# Editing a nanobody against SdpR

The starting design is a nanobody that sits against a largely helical face of the bacterial transcriptional repressor SdpR.

Target sequence: MYFNEALGALADPTRRKILKLLSKRNLSAGEIGRHFDITAPSLSHHLSVLLMAGLVNQSRQGRSLIYSLKPGAIEMVANKLLAIIKEPNK

Starting nanobody: QVQLVESGGGLVQPGGSLRLSCAASGFTFDDYLMIWVRQAPGKGPEWIAYIDLFVSKVRDDSTKGRFTISRDNAKNTLYLQMTSLKPEDTALYYCARLSYESASFDYRGPGTQVTVSS

Modelled complex:
Amino acid sequence: MYFNEALGALADPTRRKILKLLSKRNLSAGEIGRHFDITAPSLSHHLSVLLMAGLVNQSRQGRSLIYSLKPGAIEMVANKLLAIIKEPNK
Amino acid sequence: QVQLVESGGGLVQPGGSLRLSCAASGFTFDDYLMIWVRQAPGKGPEWIAYIDLFVSKVRDDSTKGRFTISRDNAKNTLYLQMTSLKPEDTALYYCARLSYESASFDYRGPGTQVTVSS
């Protein structure tokens, strides 16, 4: 997992909401899409960014692609960010 | 407007316990990583524990298993449970919010003083 790519993926509020949904259960793209007022290509782009950043996994279940959080990925990003910032500023 | 307000500090004897609270308002609380930081007299700030929707971590090297972080999203409140307190835990404790967009802590509270003394 590349830290800069993962940080960039986390910077977008739509992608954070997608990750929040996936923290509750694994979902197909269709199931994720029902929570947003965006086009299917826009959703597909967000999911591709999350996948390429190493924040989610996808697996085939029958005819559907199912997305899930990649275990430990978000923790690794948070730990690396805190090591870089070191101490919070105003 | 974003507001973070800490409470629950005070004077406590060594071996005692305190539960700190951080009341958050003006933002969607569960969308952000929240962190507890302490600053002892004459020292720089030291992060203690963080939590978001996905992960949590307590800094083991300074707390040695004595502190627990939690959040209650229904009350928009962050907590730090401290046990077996020692004089070296004396500090101003404050909470802060991480912005992934700016890769920085963009808001913090004024803090609550914890003093551990016999």

Numbering is sequential along each chain, not by an antibody scheme. In CDR1, D30 and D31 form salt bridges with target K20. CDR2 sets F54 among target L19, S23, L69 and I74, and Y50 against target A78 and L82, while CDR3 covers target L10, A11, L81 and I85. All structures and binding effects here are computed, not measured.

## Around target K20 and the C-terminal helix

The first trial combines L53T and V55A in CDR2, where L53 touches target K20 and V55 touches target E75. The variant scores far below the start and has no reliable pose. Lost hydrophobic surface is a plausible cause.

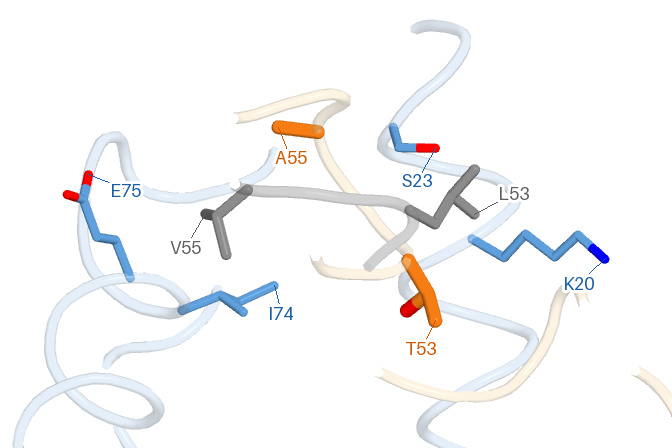
L53T and V55A overlaid on the earlier pose near target K20 and E75, with old side chains gray, new ones orange and target residues blue. Throughout, dashed lines are the polar contacts of just the one model drawn; the text goes by what most predictions agree on, which may be fewer bonds.

D30Y replaces an aspartate paired with target K20. Predicted binding is greatly reduced, and no convincing complex forms. Tyrosine is neutral and bulky, so lost charge pairing or crowding may be responsible.

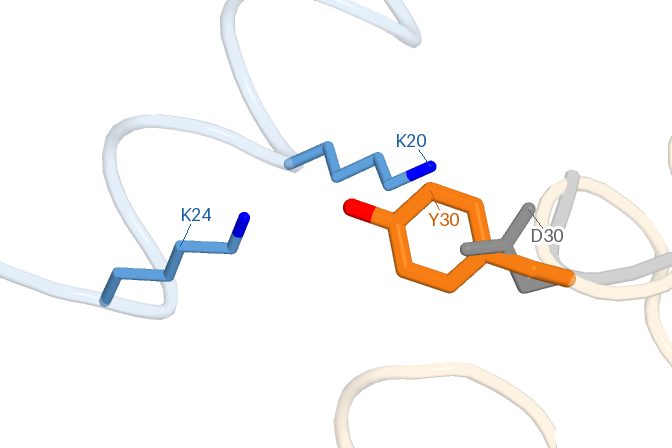
D30Y on the earlier pose, beside target K20 and K24.

V55R and Y100R put arginines where valine meets target E75 and tyrosine meets target L10 and L81. This is a much poorer predicted binder, with no dependable placement. Charge beside the target's leucines may be costly, though either edit could be the cause.

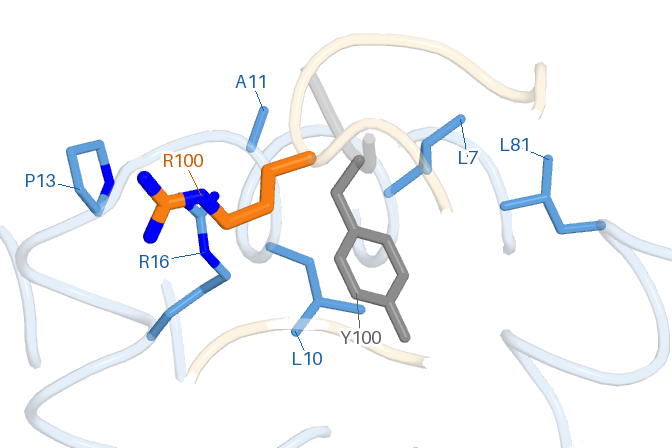
Y100R on the earlier pose, near target L10, R16 and L81.

Next come Y50R and A96V. Y50 lies on target A78 and L82 and hydrogen-bonds to target N79; A96 makes no lasting contact. The pair scores far below the start, and its pose is uncertain. Arginine may suit this mostly nonpolar patch poorly, or valine may disturb the base of CDR3.

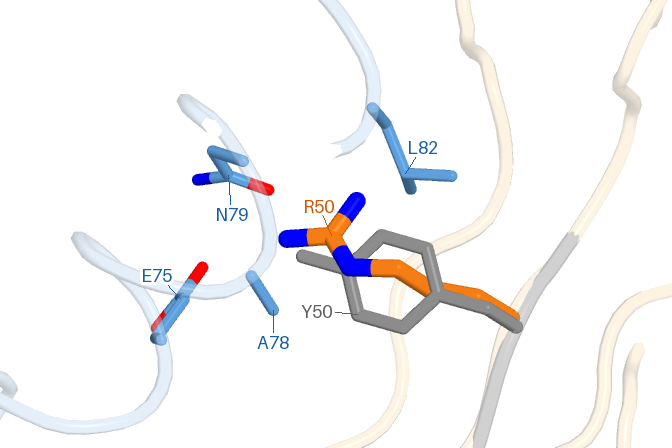
Y50R on the earlier pose, facing target A78, N79 and L82.

D52L changes a CDR2 aspartate that only grazes target I74. Predicted binding is greatly improved, making this the best design so far. Leucine rests on target I74 and A78, probably replacing a poorly accommodated charge with hydrophobic packing. Binder D31 also gains a salt bridge to target R16 and binder L33 reaches target A78, while binder L53 leaves target K20.

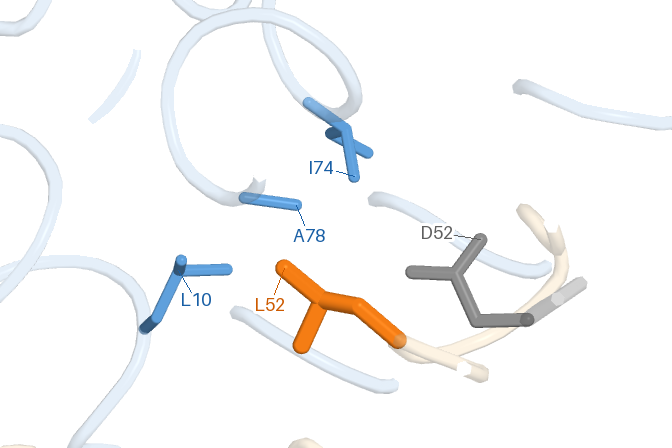
D52L beside target L10, I74 and A78.

With D52L carried forward, L33P and F54R alter the leucine on target A78 and the ring among target L19, K20, S23, L69 and I74. The result scores far below the best design so far and cannot be placed reliably. Proline may distort CDR1, and arginine would bring charge into a largely hydrophobic pocket.

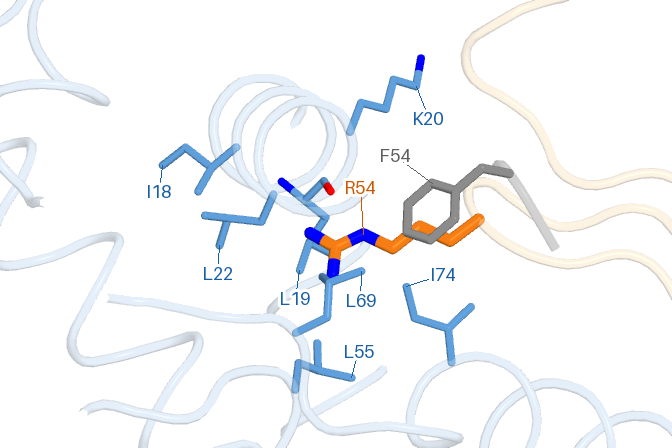
F54R on the earlier pose, among target L19, L69 and I74.

## The CDR3 side

L98N puts an amide in place of a leucine touching target L81. Predicted binding is essentially unchanged, and the edit is not kept. Asparagine still meets L81, suggesting some tolerance for polarity, although binder Y50 loses its hydrogen bond to target N79.

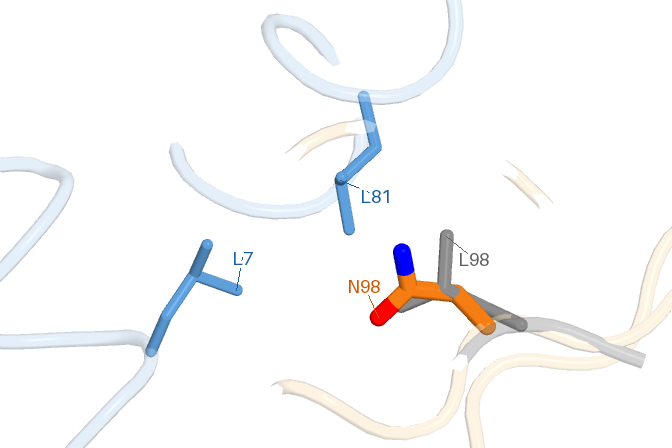
L98N near target L7 and L81.

Y100L replaces a ring that now lies on target L10 and A11. It scores level with the best design so far, so tyrosine stays. Leucine keeps those contacts and adds target L7, so an aromatic ring seems unnecessary.

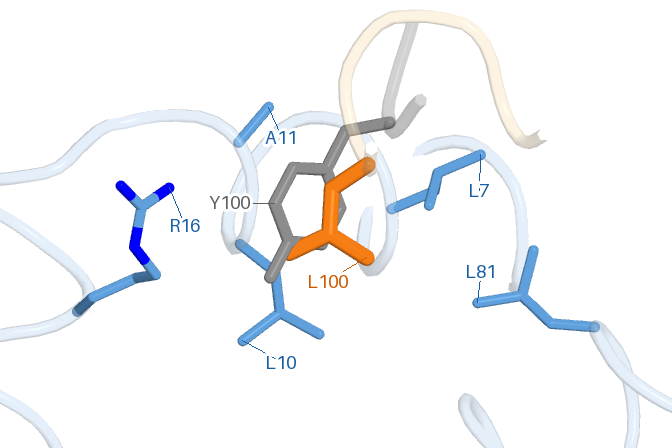
Y100L beside target L7, L10 and A11.

F29V and F105I shrink two phenylalanines: F29 has no stable target contact, and F105 touches target I85. This is a better predicted binder, and both edits are carried forward. V29 stays off the target, I105 keeps target I85, and binder L98 now reaches it too. The loops may settle more favorably, but neither edit can be credited alone.

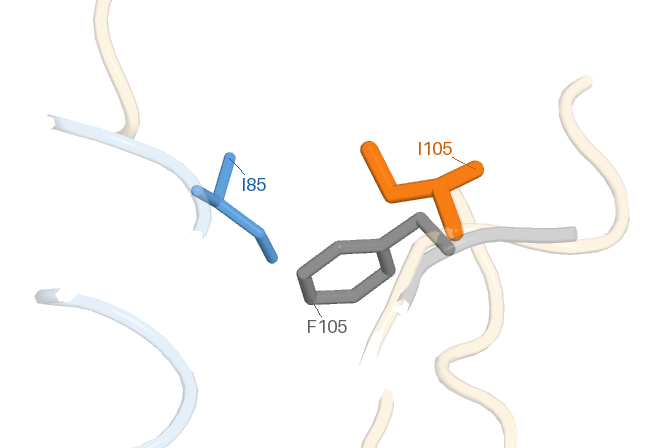
F105I against target I85.

## CDR2 and its neighbors

Y50L and L98R replace the tyrosine on target A78, N79 and L82 and the leucine on target L81 and I85. Predicted binding is sharply reduced. L50 retains the packing without the hydrogen bond to N79, and R98 holds only L81. The missing bond, the new charge or both could be responsible.

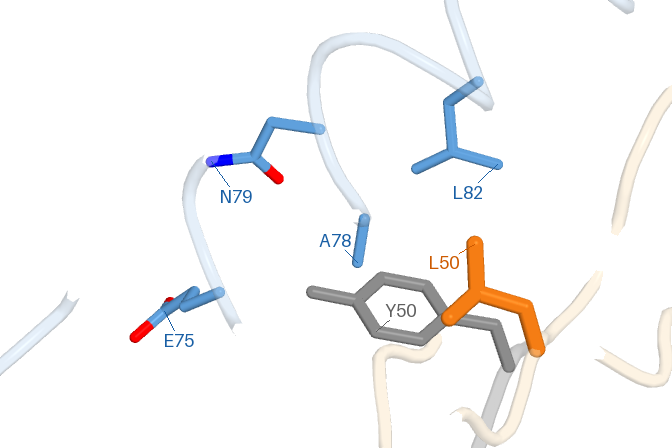
Y50L facing target A78, N79 and L82.

D31P and F54I change the aspartate bridging target R16 and K20 and the ring in the pocket by target L19, L69 and I74. The variant scores far below the best design so far. Proline still touches R16 but loses the salt bridges and a backbone hydrogen bond, while isoleucine reaches only target S23. Both losses plausibly matter.

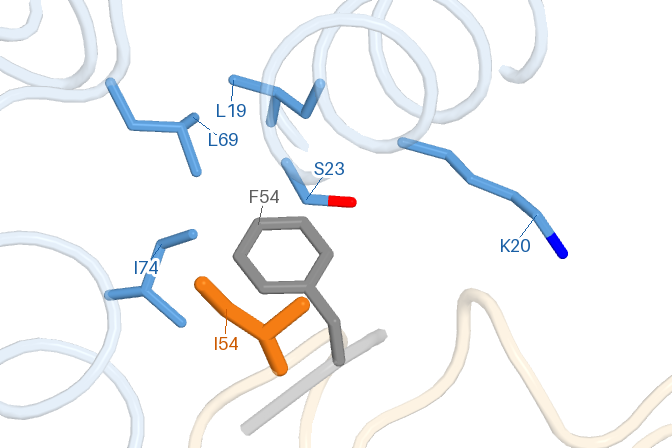
F54I among target L19, S23, L69 and I74.

D30E lengthens an acid paired with target K20, while F54V shortens the same pocket residue. Predicted binding is reduced. Glutamate preserves the salt bridge, whereas valine touches only target S23, making the vacated pocket the likelier cause.

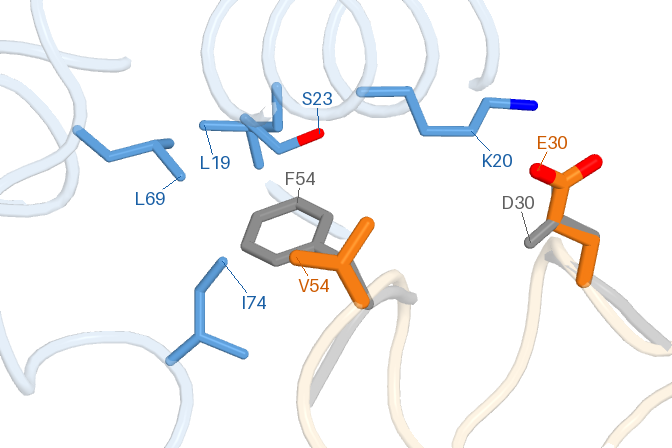
F54V and D30E with target L19, K20, S23 and I74.

## The edges of the interface

R59I changes a CDR2 arginine with no persistent target contact. The variant scores about the same and is set aside. Isoleucine reaches target L82 as framework W47 shifts from there to target I85 and K86, perhaps an even trade.

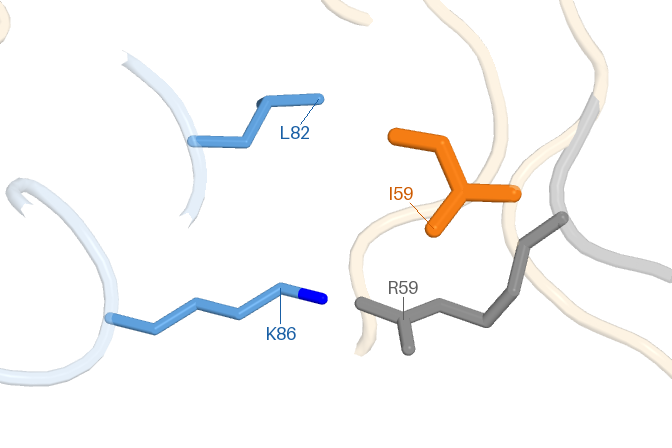
R59I near target L82 and K86.

A103F enlarges a CDR3 alanine that just brushes target L7, L81 and I84. It yields a poorer predicted binder. The ring does lie against L7 and L81, so the contacts alone do not explain the loss.

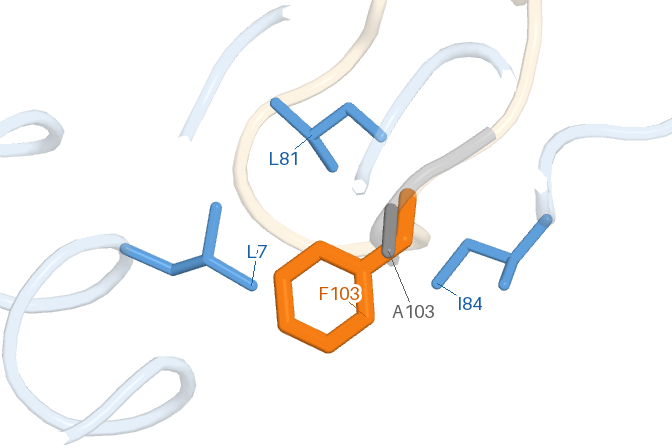
A103F beside target L7, L81 and I84.

## Across the hydrophobic face

F54L and Y100L substitute leucines for the pocket phenylalanine and the tyrosine on target L10, A11 and R16. Predicted binding is greatly reduced. L54 touches only target S23, L100 meets target L7 and L10, and binder D31 loses its salt bridge to R16. Since Y100L alone is neutral in an earlier background, suspicion falls mainly on F54L.

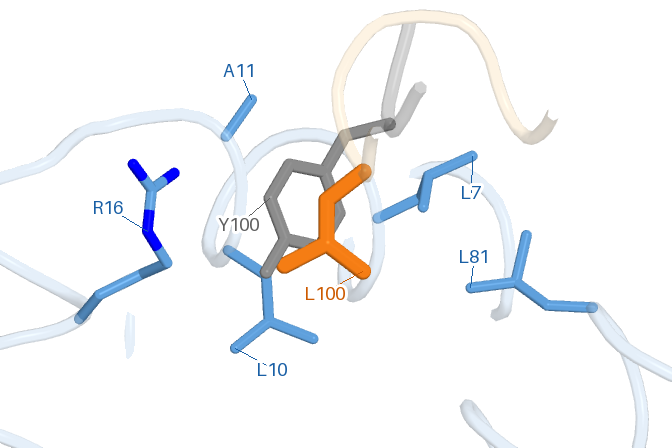
Y100L near target L7, L10 and R16.

I35L reshapes a CDR1 side chain resting on target L82. Predicted binding is about unchanged, and isoleucine stays. Leucine touches target I85 instead, apparently exchanging one hydrophobic contact for a comparable one.

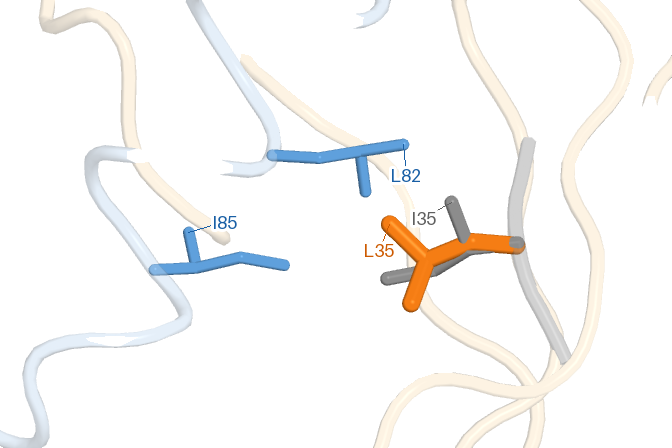
I35L with target L82 and I85.

L53D and R59M replace a leucine now on target R16 and L19 and an arginine without a regular partner. Together they score far below the best design so far. D53 touches target K20 without a salt bridge, M59 reaches target L82, and binder L52 loses target A78. Because position 59 tolerates isoleucine, lost hydrophobic packing at 53 is the likelier cause.

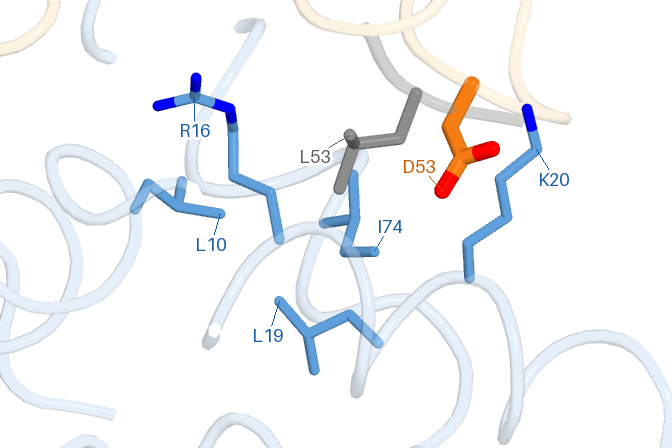
L53D near target R16, L19 and K20.

L52E and L98F alter the leucines on target I74 and A78 and on target L81 and I85, respectively. The result is a much poorer predicted binder with no trustworthy pose. Returning an acid to position 52 probably revives the penalty of aspartate, though the larger ring at 98 may contribute.

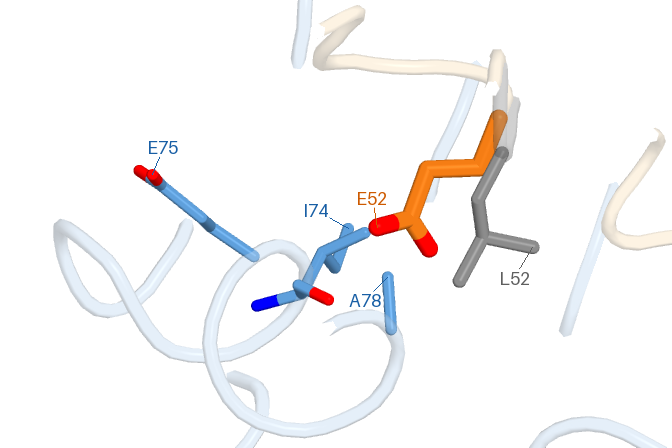
L52E on the earlier pose, beside target I74, E75 and A78.

F54M puts a flexible chain in place of the ring touching target L19, K20, S23, L69 and I74. It scores about level, so phenylalanine stays. Methionine keeps S23, L69 and I74, suggesting that it reaches into the pocket where the shorter, branched leucine, isoleucine and valine do not.

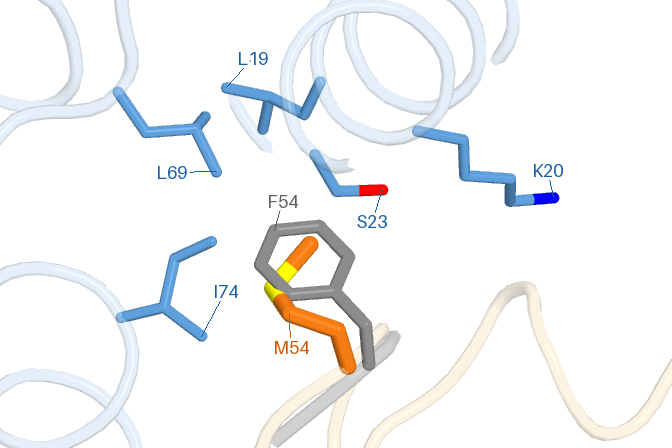
F54M among target L19, S23, L69 and I74.

## The whole interface

The best design overall carries F29V, D52L and F105I. It scores far above the start, and its interface is predicted with confidence.

Final nanobody: QVQLVESGGGLVQPGGSLRLSCAASGFTVDDYLMIWVRQAPGKGPEWIAYILLFVSKVRDDSTKGRFTISRDNAKNTLYLQMTSLKPEDTALYYCARLSYESASIDYRGPGTQVTVSS

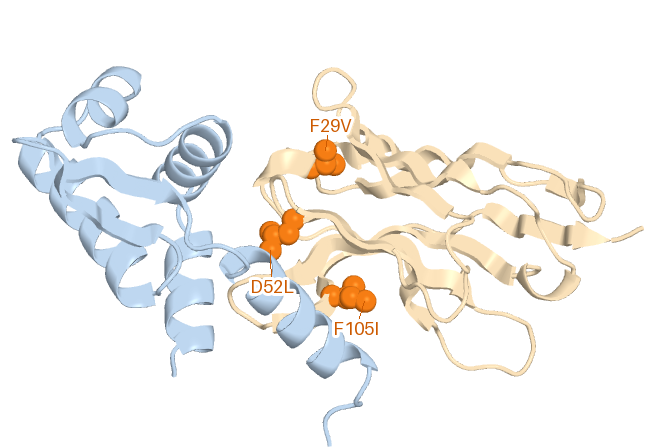
The final complex, with the target pale blue, the binder pale orange and side chains that differ from the start as orange spheres.

Against SdpR, the predictions favor a hydrophobic CDR2 bordered by an acidic CDR1. The clearest preference is leucine over an acid at binder position 52, against target I74 and A78. Position 54 appears to need the reach of phenylalanine or methionine to meet target L69 and I74. Binder D30 pairs with target K20, and binder D31 with target R16 and K20. Keeping binder D31, Y50, L53 and V55 also seems favored, although their edits come only in combinations.

CDR3 covers target L10, L81 and I85 with more latitude: asparagine is tolerated at 98 and leucine at 100, and isoleucine at 105 is favored together with valine at 29. The predictions argue against charges on the hydrophobic face, short branched side chains at 54, tyrosine at 30, phenylalanine at 103 and, less certainly, proline in CDR1.